Biochemist: The target is an ArsR family transcriptional regulator from the TACK group: MDEIEEIRKMFRMLMERMDKLESRYEEDRRIIETYKSLLNVYALILGRIANLERLARLFSSDLDRAIVKVLSDGEPRNISEITFEVKRLRGKASRRIIAERLRSLSQRGILERVEGKGKVYRLKQGLLREGFDQGIGGA

The starting design is an 80-residue minibinder: MRKGRKLSEREKRLLKKAEKKELKIVKKYEKAMKLLDEGKISFEEALKVAKKVFKELYELDKKVYEEFLKIQREEEEAAQ

Predicted structure:
């Protein structure tokens, strides 16, 4: 939490330094522009850090990881179907606890609720395109 | 001082050395992300590497900026 805020502050300081360098050395722009490409790398890494921290928090629970694994094929499932499959993976599953975790995962943007008979959930589509499910399987 | 100052040869060498160091540090990040994609390390392990890499890049940039200020000061004094 505080560490991510510190890293964002570090990025802002890097941006300020690069602006000062650029304004002073405009005539050698190709060399400065090569070094300034570093800002693009920092931004990519910072975005990845934010995403990894969210994923690490979300999957600190084996139960949450199991739920997402059940939904990793992208197919929507109702709470009963998810509970059954999680029970197959873990040996035990409480429908009440699964429902609680499904609401939590949906509120955190990992799952989305789909209208239909009963309460149906699926993995949020953007996450499949980002390769989110690949990291889940590596345990 | 003003827009349009040209980089000295010392400044050009500094930037080229910094770029080489940057690429080495970024390779550490890329290796960790590949291991994560292959499922060989956890999200927590990848996060630790990403944070370490960002801090290393930050310290490199800070050092480079400080060297720019030093070189500029020395060259301005020598021009008097």
């Amino acid at each position: 939490m505080d560490e991510i805020e510190e890293i964002r502050k570090m990025f802002r300081m890097l941006m300020e330094r690069m602006d000062k360098l650029e304004s002073r050395y405009e005539e050698d722009r190709r060399i400065i522009e090569t070094y300034k490409s570093l800002l693009n790398v920092y931004a990519l890494i910072l975005g990845r850090i934010a995403n990894l921290e969210r994923l690490a928090r979300l999957f600190s629970s084996d139960l949450d990881r199991a739920i997402v694994k059940v939904l990793s094929d992208g197919e929507p499932r109702n709470i009963s179907e998810i509970t059954f499959e999680v029970k197959r993976l873990r040996g035990k599953a409480s429908r009440r606890i699964i429902a609680e975790r499904l609401r939590s995962l949906s509120q955190r943007g990992i799952l989305e609720r789909v209208e239909g008979k009963g309460k149906v959930y699926r993995l949020k589509q953007g996450l499949l395109r980002e390769g989110f499910d690949q990291g889940i399987g590596g345990a | 001082m003003r827009k349009g100052r040209k980089l000295s040869e010392r400044e050009k060498r500094l930037l080229k050395k910094a770029e080489k160091k940057e690429l080495k540090i970024v390779k550490k990040y890329e290796k960790a992300m590949k291991l994560l994609d292959e499922g060989k390390i956890s999200f927590e392990e990848a996060l630790k590497v990403a944070k370490k890499v960002f801090k290393e890049l930050y310290e490199l940039d800070k050092k480079v900026y400080e060297e720019f200020l030093k070189i500029q000061r020395e060259e301005e004094e020598a021009a008097q």

Where do they meet?

Structural biologist: The binder's two helices and opening loop lie along a mostly helical target surface, where hydrophobic and aromatic side chains are flanked by charged ones. All structures and binding effects here come from computation, not measurement. Each variant builds on the current lead, initially the starting design.

Biochemist: Binder E11 packs and hydrogen-bonds with target Y25, while binder E22 rests against target L38. E11H+E22H: good idea or bad for binding?

Structural biologist: Good idea: predicted affinity rises sharply, and this becomes the current lead. Both histidines keep the packing, though the hydrogen bond from position 11 goes. A histidine ring may suit one or both spots better than a carboxylate, but neither swap can take sole credit.

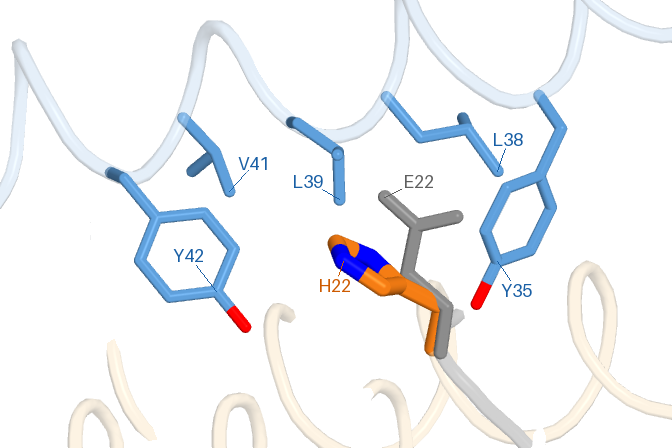
E22H near target Y35, L38, L39, V41 and Y42, with the old side chain gray, the new one orange and target residues blue. Only one of the repeated predictions is pictured each time, with dashes for its possible hydrogen bonds; the discussion ignores those that don't recur across predictions.

Biochemist: Binder L36 only grazes the target, and binder Q72 hydrogen-bonds to target R24 and Y25. Would you expect L36N+Q72E to help engagement?

Structural biologist: No, predicted engagement is about the same, so the current lead stays. N36 remains peripheral, while E72 forms a salt bridge with R24 and keeps the Y25 bond, perhaps trading one polar interaction for a comparable one.

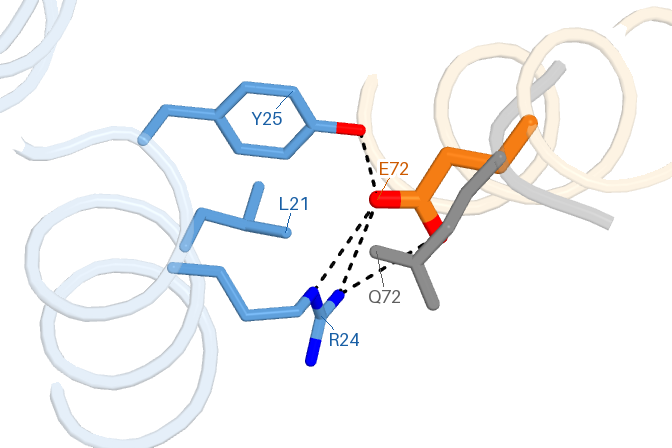
Q72E beside target L21, R24 and Y25.

Biochemist: Binder A46 touches target L52; binder D61 meets target L14 and hydrogen-bonds to Y35 and Y42. Does A46Y+D61L reduce the hold?

Structural biologist: Yes, the modelled hold is far weaker. The binder shifts, with Y46 just brushing target I49 and L61 sitting among target F11, Y35, L39 and Y42. Tyrosine may be too bulky for alanine's space, and leucine cannot supply side-chain hydrogen bonds; either could be responsible.

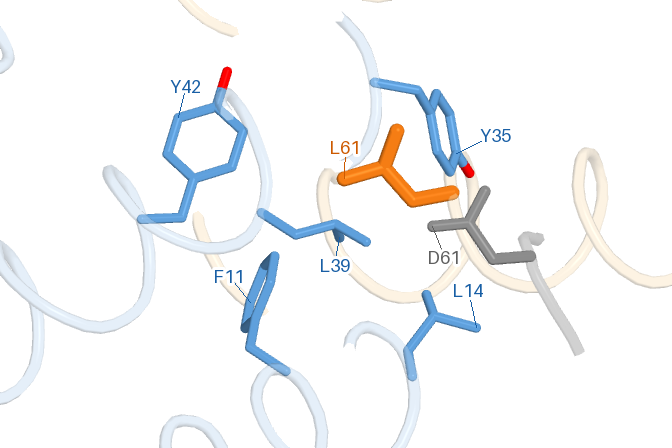
D61L among target F11, L14, Y35, L39 and Y42.

Biochemist: Binder K3 has no lasting target contact. Were the binder to carry K3T, how would it fare?

Structural biologist: It is predicted to be on par with the current lead, which stays. T3 only skims target E27, so this loop position probably contributes little.

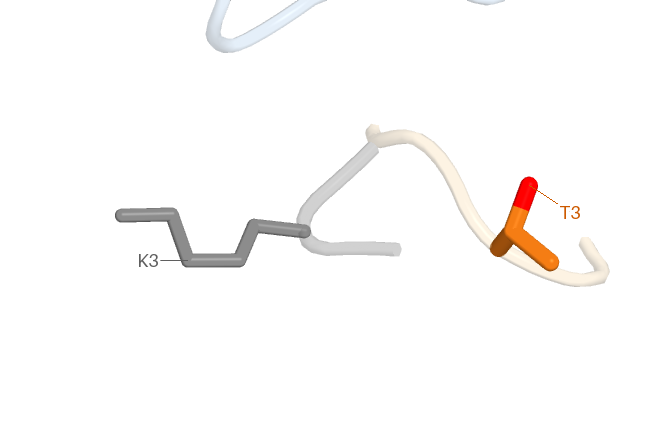
K3T, with the old binder overlaid on the new pose and no target residue close enough to draw.

Biochemist: Binder L7 nestles among target Y25, D28, I31 and I32, and binder M33 lies against target R48 and L52. How should L7E+M33V rank?

Structural biologist: Far below the current lead in predicted binding. E7 finds no stable partner, and V33 hardly reaches R48. A charge probably suits the largely hydrophobic patch poorly, though the shorter valine may also cost packing.

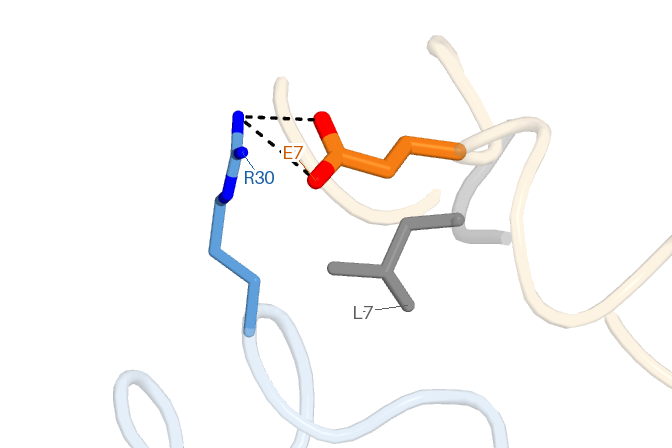
L7E with target R30, the old binder overlaid on the new pose.

Biochemist: Binder Y65 leans on target R17 and L21. Is Y65K a good idea or a bad one?

Structural biologist: Bad idea; computed binding drops steeply. K65 loses L21 and only brushes R17. The likely cost is giving up a broad ring while bringing a positive charge near arginine.

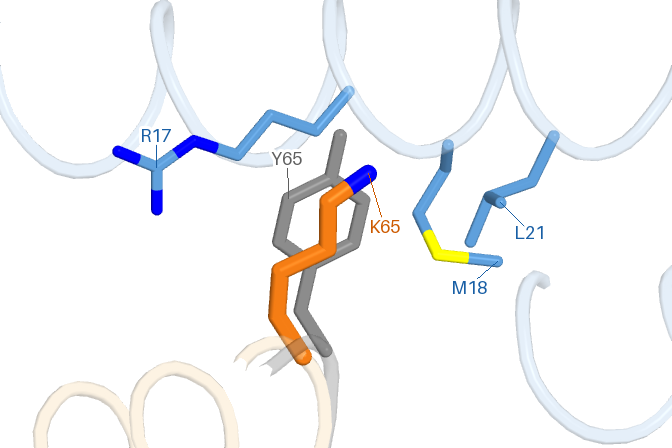
Y65K beside target R17, M18 and L21.

Biochemist: Binder K12 touches target I31, and binder Y29 meets target I45 and R48. Would you expect K12Y+Y29F to help?

Structural biologist: No, it is predicted to hinder engagement. Both positions keep their packing, and Y12 even adds a hydrogen bond to target D28. Binder R5 loses a backbone bond to target E27, but the contacts offer no clear explanation.

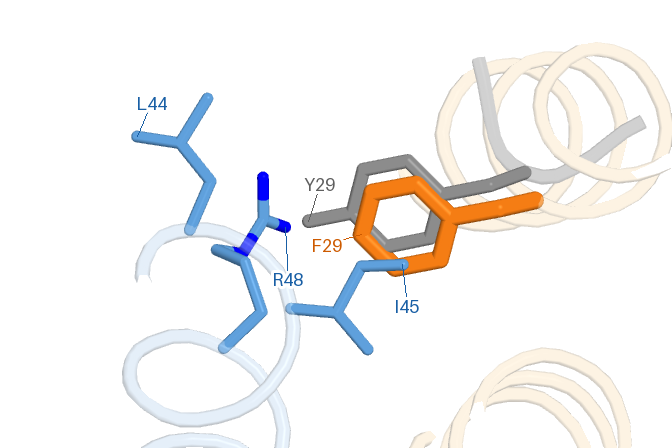
Y29F beside target L44, I45 and R48.

Biochemist: Binder D61 packs against target L14 and Y42, with hydrogen bonds to Y35 and Y42. Does D61H loosen the hold?

Structural biologist: No, the predicted hold becomes firmer, and D61H joins the current lead. H61 keeps a hydrogen bond to Y35 and packs against target Y35 and L39, while binder K51 and F54 pick up target I4. Histidine plausibly works by combining a flat packing surface with a polar partner for the tyrosine.

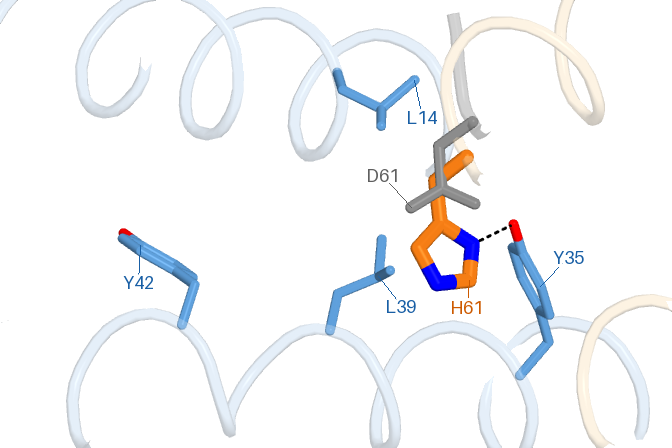
D61H among target L14, Y35, L39 and Y42.

Biochemist: Binder Y29 and M33 together cover target I45, R48 and L52. How would the binder fare with Y29I+M33Q?

Structural biologist: About as well as the current lead, by prediction, so neither swap is kept. I29 now meets target F132, while Q33 grazes target R48 and L128. The new packing may offset what is lost.

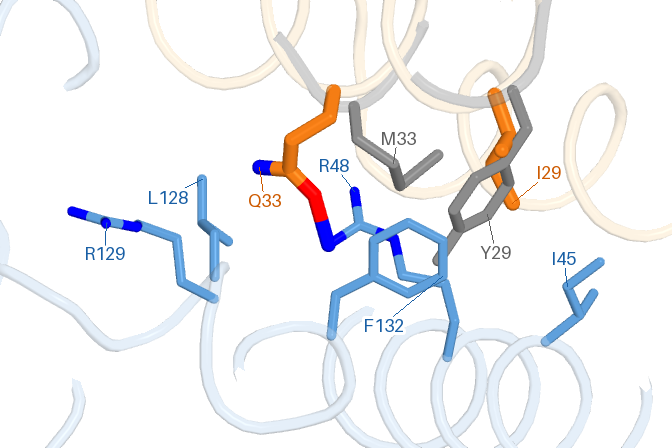
Y29I+M33Q with target I45, R48, L128, R129 and F132, the old binder overlaid on the new pose.

Biochemist: Between the binder's helices, G39 makes a backbone hydrogen bond with target G138, and binder I41 has no regular partner. Where does G39L+I41M rank?

Structural biologist: Below the current lead in modelled binding. L39 reaches target R65, A66, K69 and L89, and M41 gains a backbone hydrogen bond with R65. However, the G138 bond goes, and binder A46 leaves target L52. The turn may depend on glycine's flexibility, though neither swap is isolated.

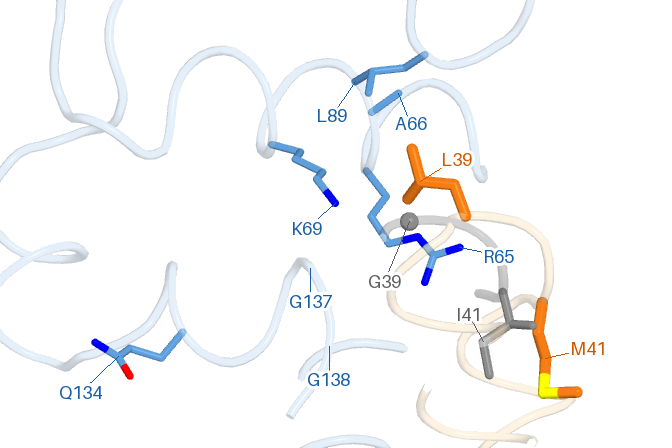
G39L+I41M near target R65, A66, K69, L89 and G138.

Biochemist: Binder K51 touches target I4 and I49 and forms a salt bridge with E53; binder L57 makes only glancing contacts. K51L+L57F: good idea or bad?

Structural biologist: Bad idea; predicted binding falls a long way. L51 packs against target E3 and I49, and F57 against target Y42 and I45, but the salt bridge is gone. Losing lysine's charge near acidic residues may hurt, as may the added bulk at 57.

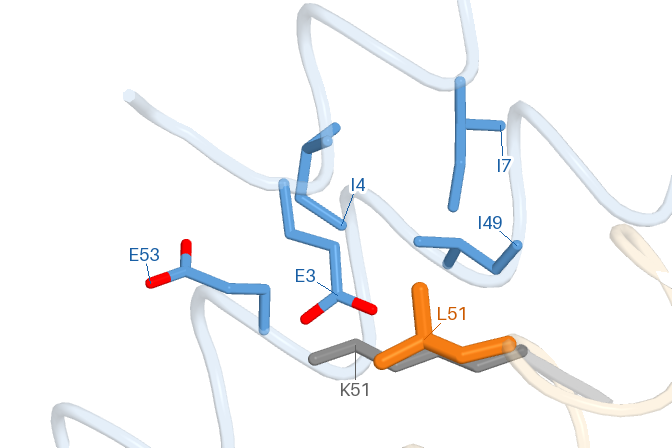
K51L among target E3, I4, I7, I49 and E53.

Biochemist: Binder E19 rests on target L38. Would you expect E19M to improve engagement?

Structural biologist: No, it is expected to hinder engagement badly. M19 spreads across target T34, Y35 and L38, so local packing doesn't explain the drop. Binder F54 loses target I4 and R8, which suggests a cost elsewhere in the interface.

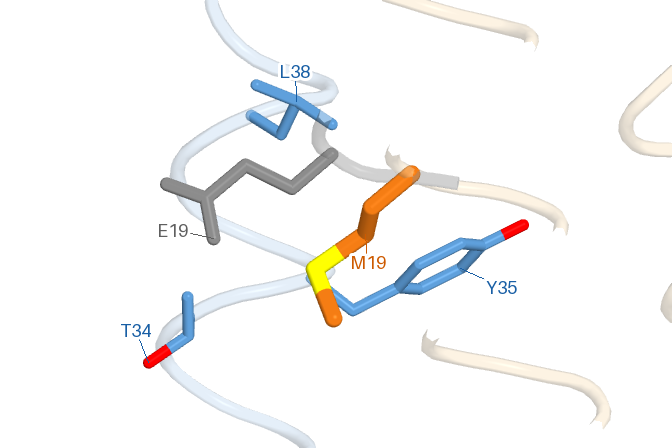
E19M beside target T34, Y35 and L38.

Biochemist: Binder K6 touches target E27, while binder H22 packs against target L38 and hydrogen-bonds to its backbone. Does K6R+H22M weaken the hold?

Structural biologist: Yes, the computed hold is greatly reduced. R6 gains salt bridges with target E27 and D28, and M22 touches target L38 and L39 but loses the hydrogen bond. That loss may outweigh the new charge pairs, though this variant alone cannot tell us.

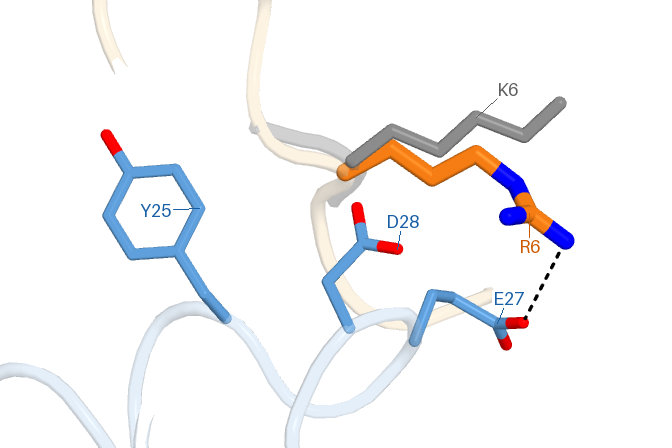
K6R beside target Y25, E27 and D28.

Biochemist: Binder H61 hydrogen-bonds to target Y35 and lies against it and L39. Were the binder to carry H61W, how would it fare?

Structural biologist: Worse than the current lead, according to the prediction. W61 keeps both packing partners but lacks the hydrogen bond. A larger ring apparently cannot replace a well-placed polar atom.

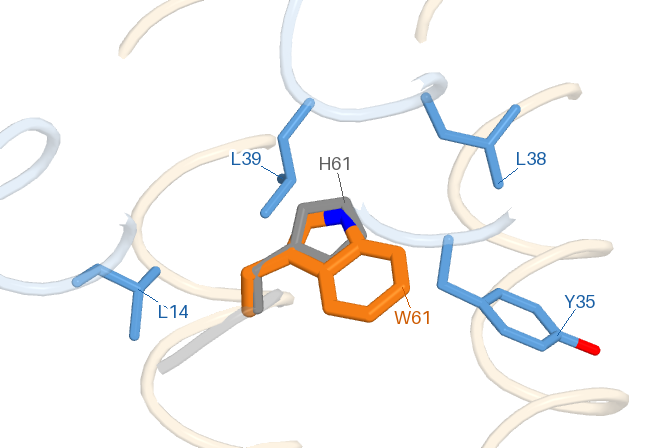
H61W among target L14, Y35, L38 and L39.

Biochemist: Binder L7 sits against target Y25, D28, I31 and I32, whereas binder E44 scarcely reaches target A56. How should L7F+E44K rank?

Structural biologist: Far below the current lead in predicted binding. Both new residues keep the old contacts, leaving the cause unclear. Binder H11 does lose target Y25, so phenylalanine might disturb its neighbours, but the charge reversal at 44 could also matter.

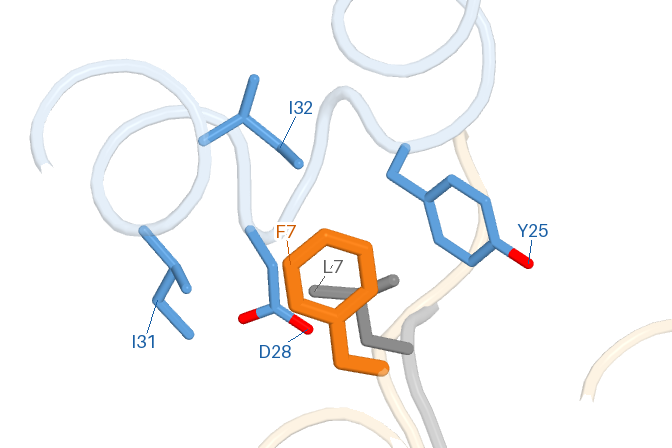
L7F among target Y25, D28, I31 and I32.

Biochemist: Binder H22 has that packing and backbone hydrogen bond with target L38. Is H22M alone a good idea or a bad one?

Structural biologist: Bad idea; modelled binding drops sharply. M22 still touches L38 but cannot make that bond, and binder F54 again loses target I4 and R8. Histidine probably helps position the binder. This swap could account for the K6R+H22M result, leaving K6R's own effect unknown.

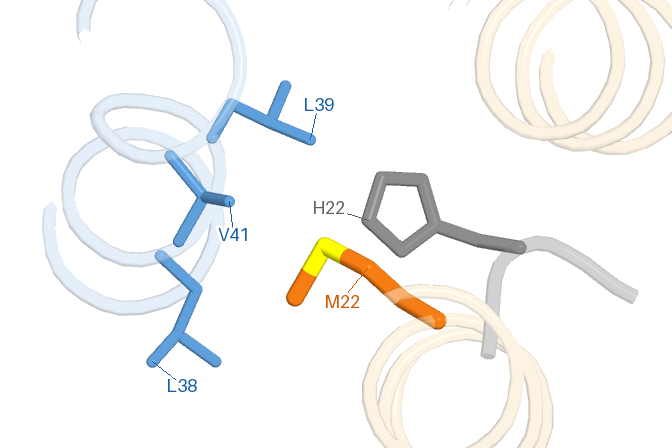
H22M beside target L38, L39 and V41.

Biochemist: Binder L7 occupies the patch around target I31 and I32, and binder H22 bonds to target L38. Would you expect L7R+H22S to help?

Structural biologist: No, predicted engagement is much poorer. R7 merely grazes target Y25, S22 hardly meets L38, and binder R5 loses its backbone bond to target R24. Arginine probably fits the hydrophobic patch poorly and serine is probably too short, though their shares cannot be separated.

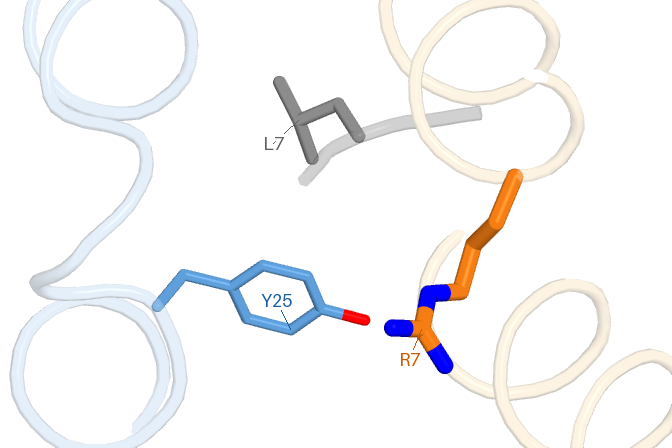
L7R with target Y25, the old binder overlaid on the new pose.

Biochemist: Which design comes out best overall?

Structural biologist: The one carrying E11H+E22H+D61H, predicted to bind far better than the start: MRKGRKLSERHKRLLKKAEKKHLKIVKKYEKAMKLLDEGKISFEEALKVAKKVFKELYELHKKVYEEFLKIQREEEEAAQ

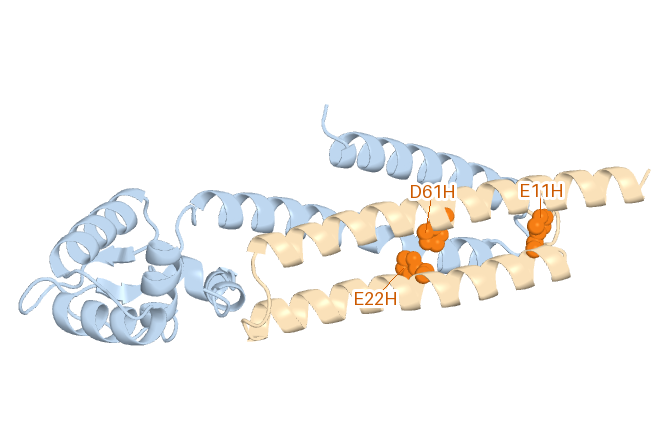
The whole final complex, with the target pale blue, the binder pale orange and the side chains changed by E11H+E22H+D61H as orange spheres.

Biochemist: What does this target want from a binder?

Structural biologist: The predictions favor compact rings that both pack and hydrogen-bond: binder H22 at target L38, and binder H61 at target Y35. Methionine at 22 and tryptophan at 61 keep packing yet fare worse. Binder H11 lies against target Y25, though its separate value is unknown.

They also favor keeping leucine at binder position 7, against target I31 and I32, and tyrosine at 65, against target R17 and L21. Binder F43, L47, F54, Y58 and F68 supply a long hydrophobic face in the model, although no swap tests them. Around it, the safer choices are to retain binder E19, the positive K51, and the small G39 and A46, with the last three supported only by paired swaps. Binder positions 3, 29, 33, 36 and 72 appear more tolerant.

The predictions argue against putting charges at 7 or 65, and against trading polar side chains for hydrophobic ones merely to add contact. On this surface, touching more of the target does not reliably improve predicted binding.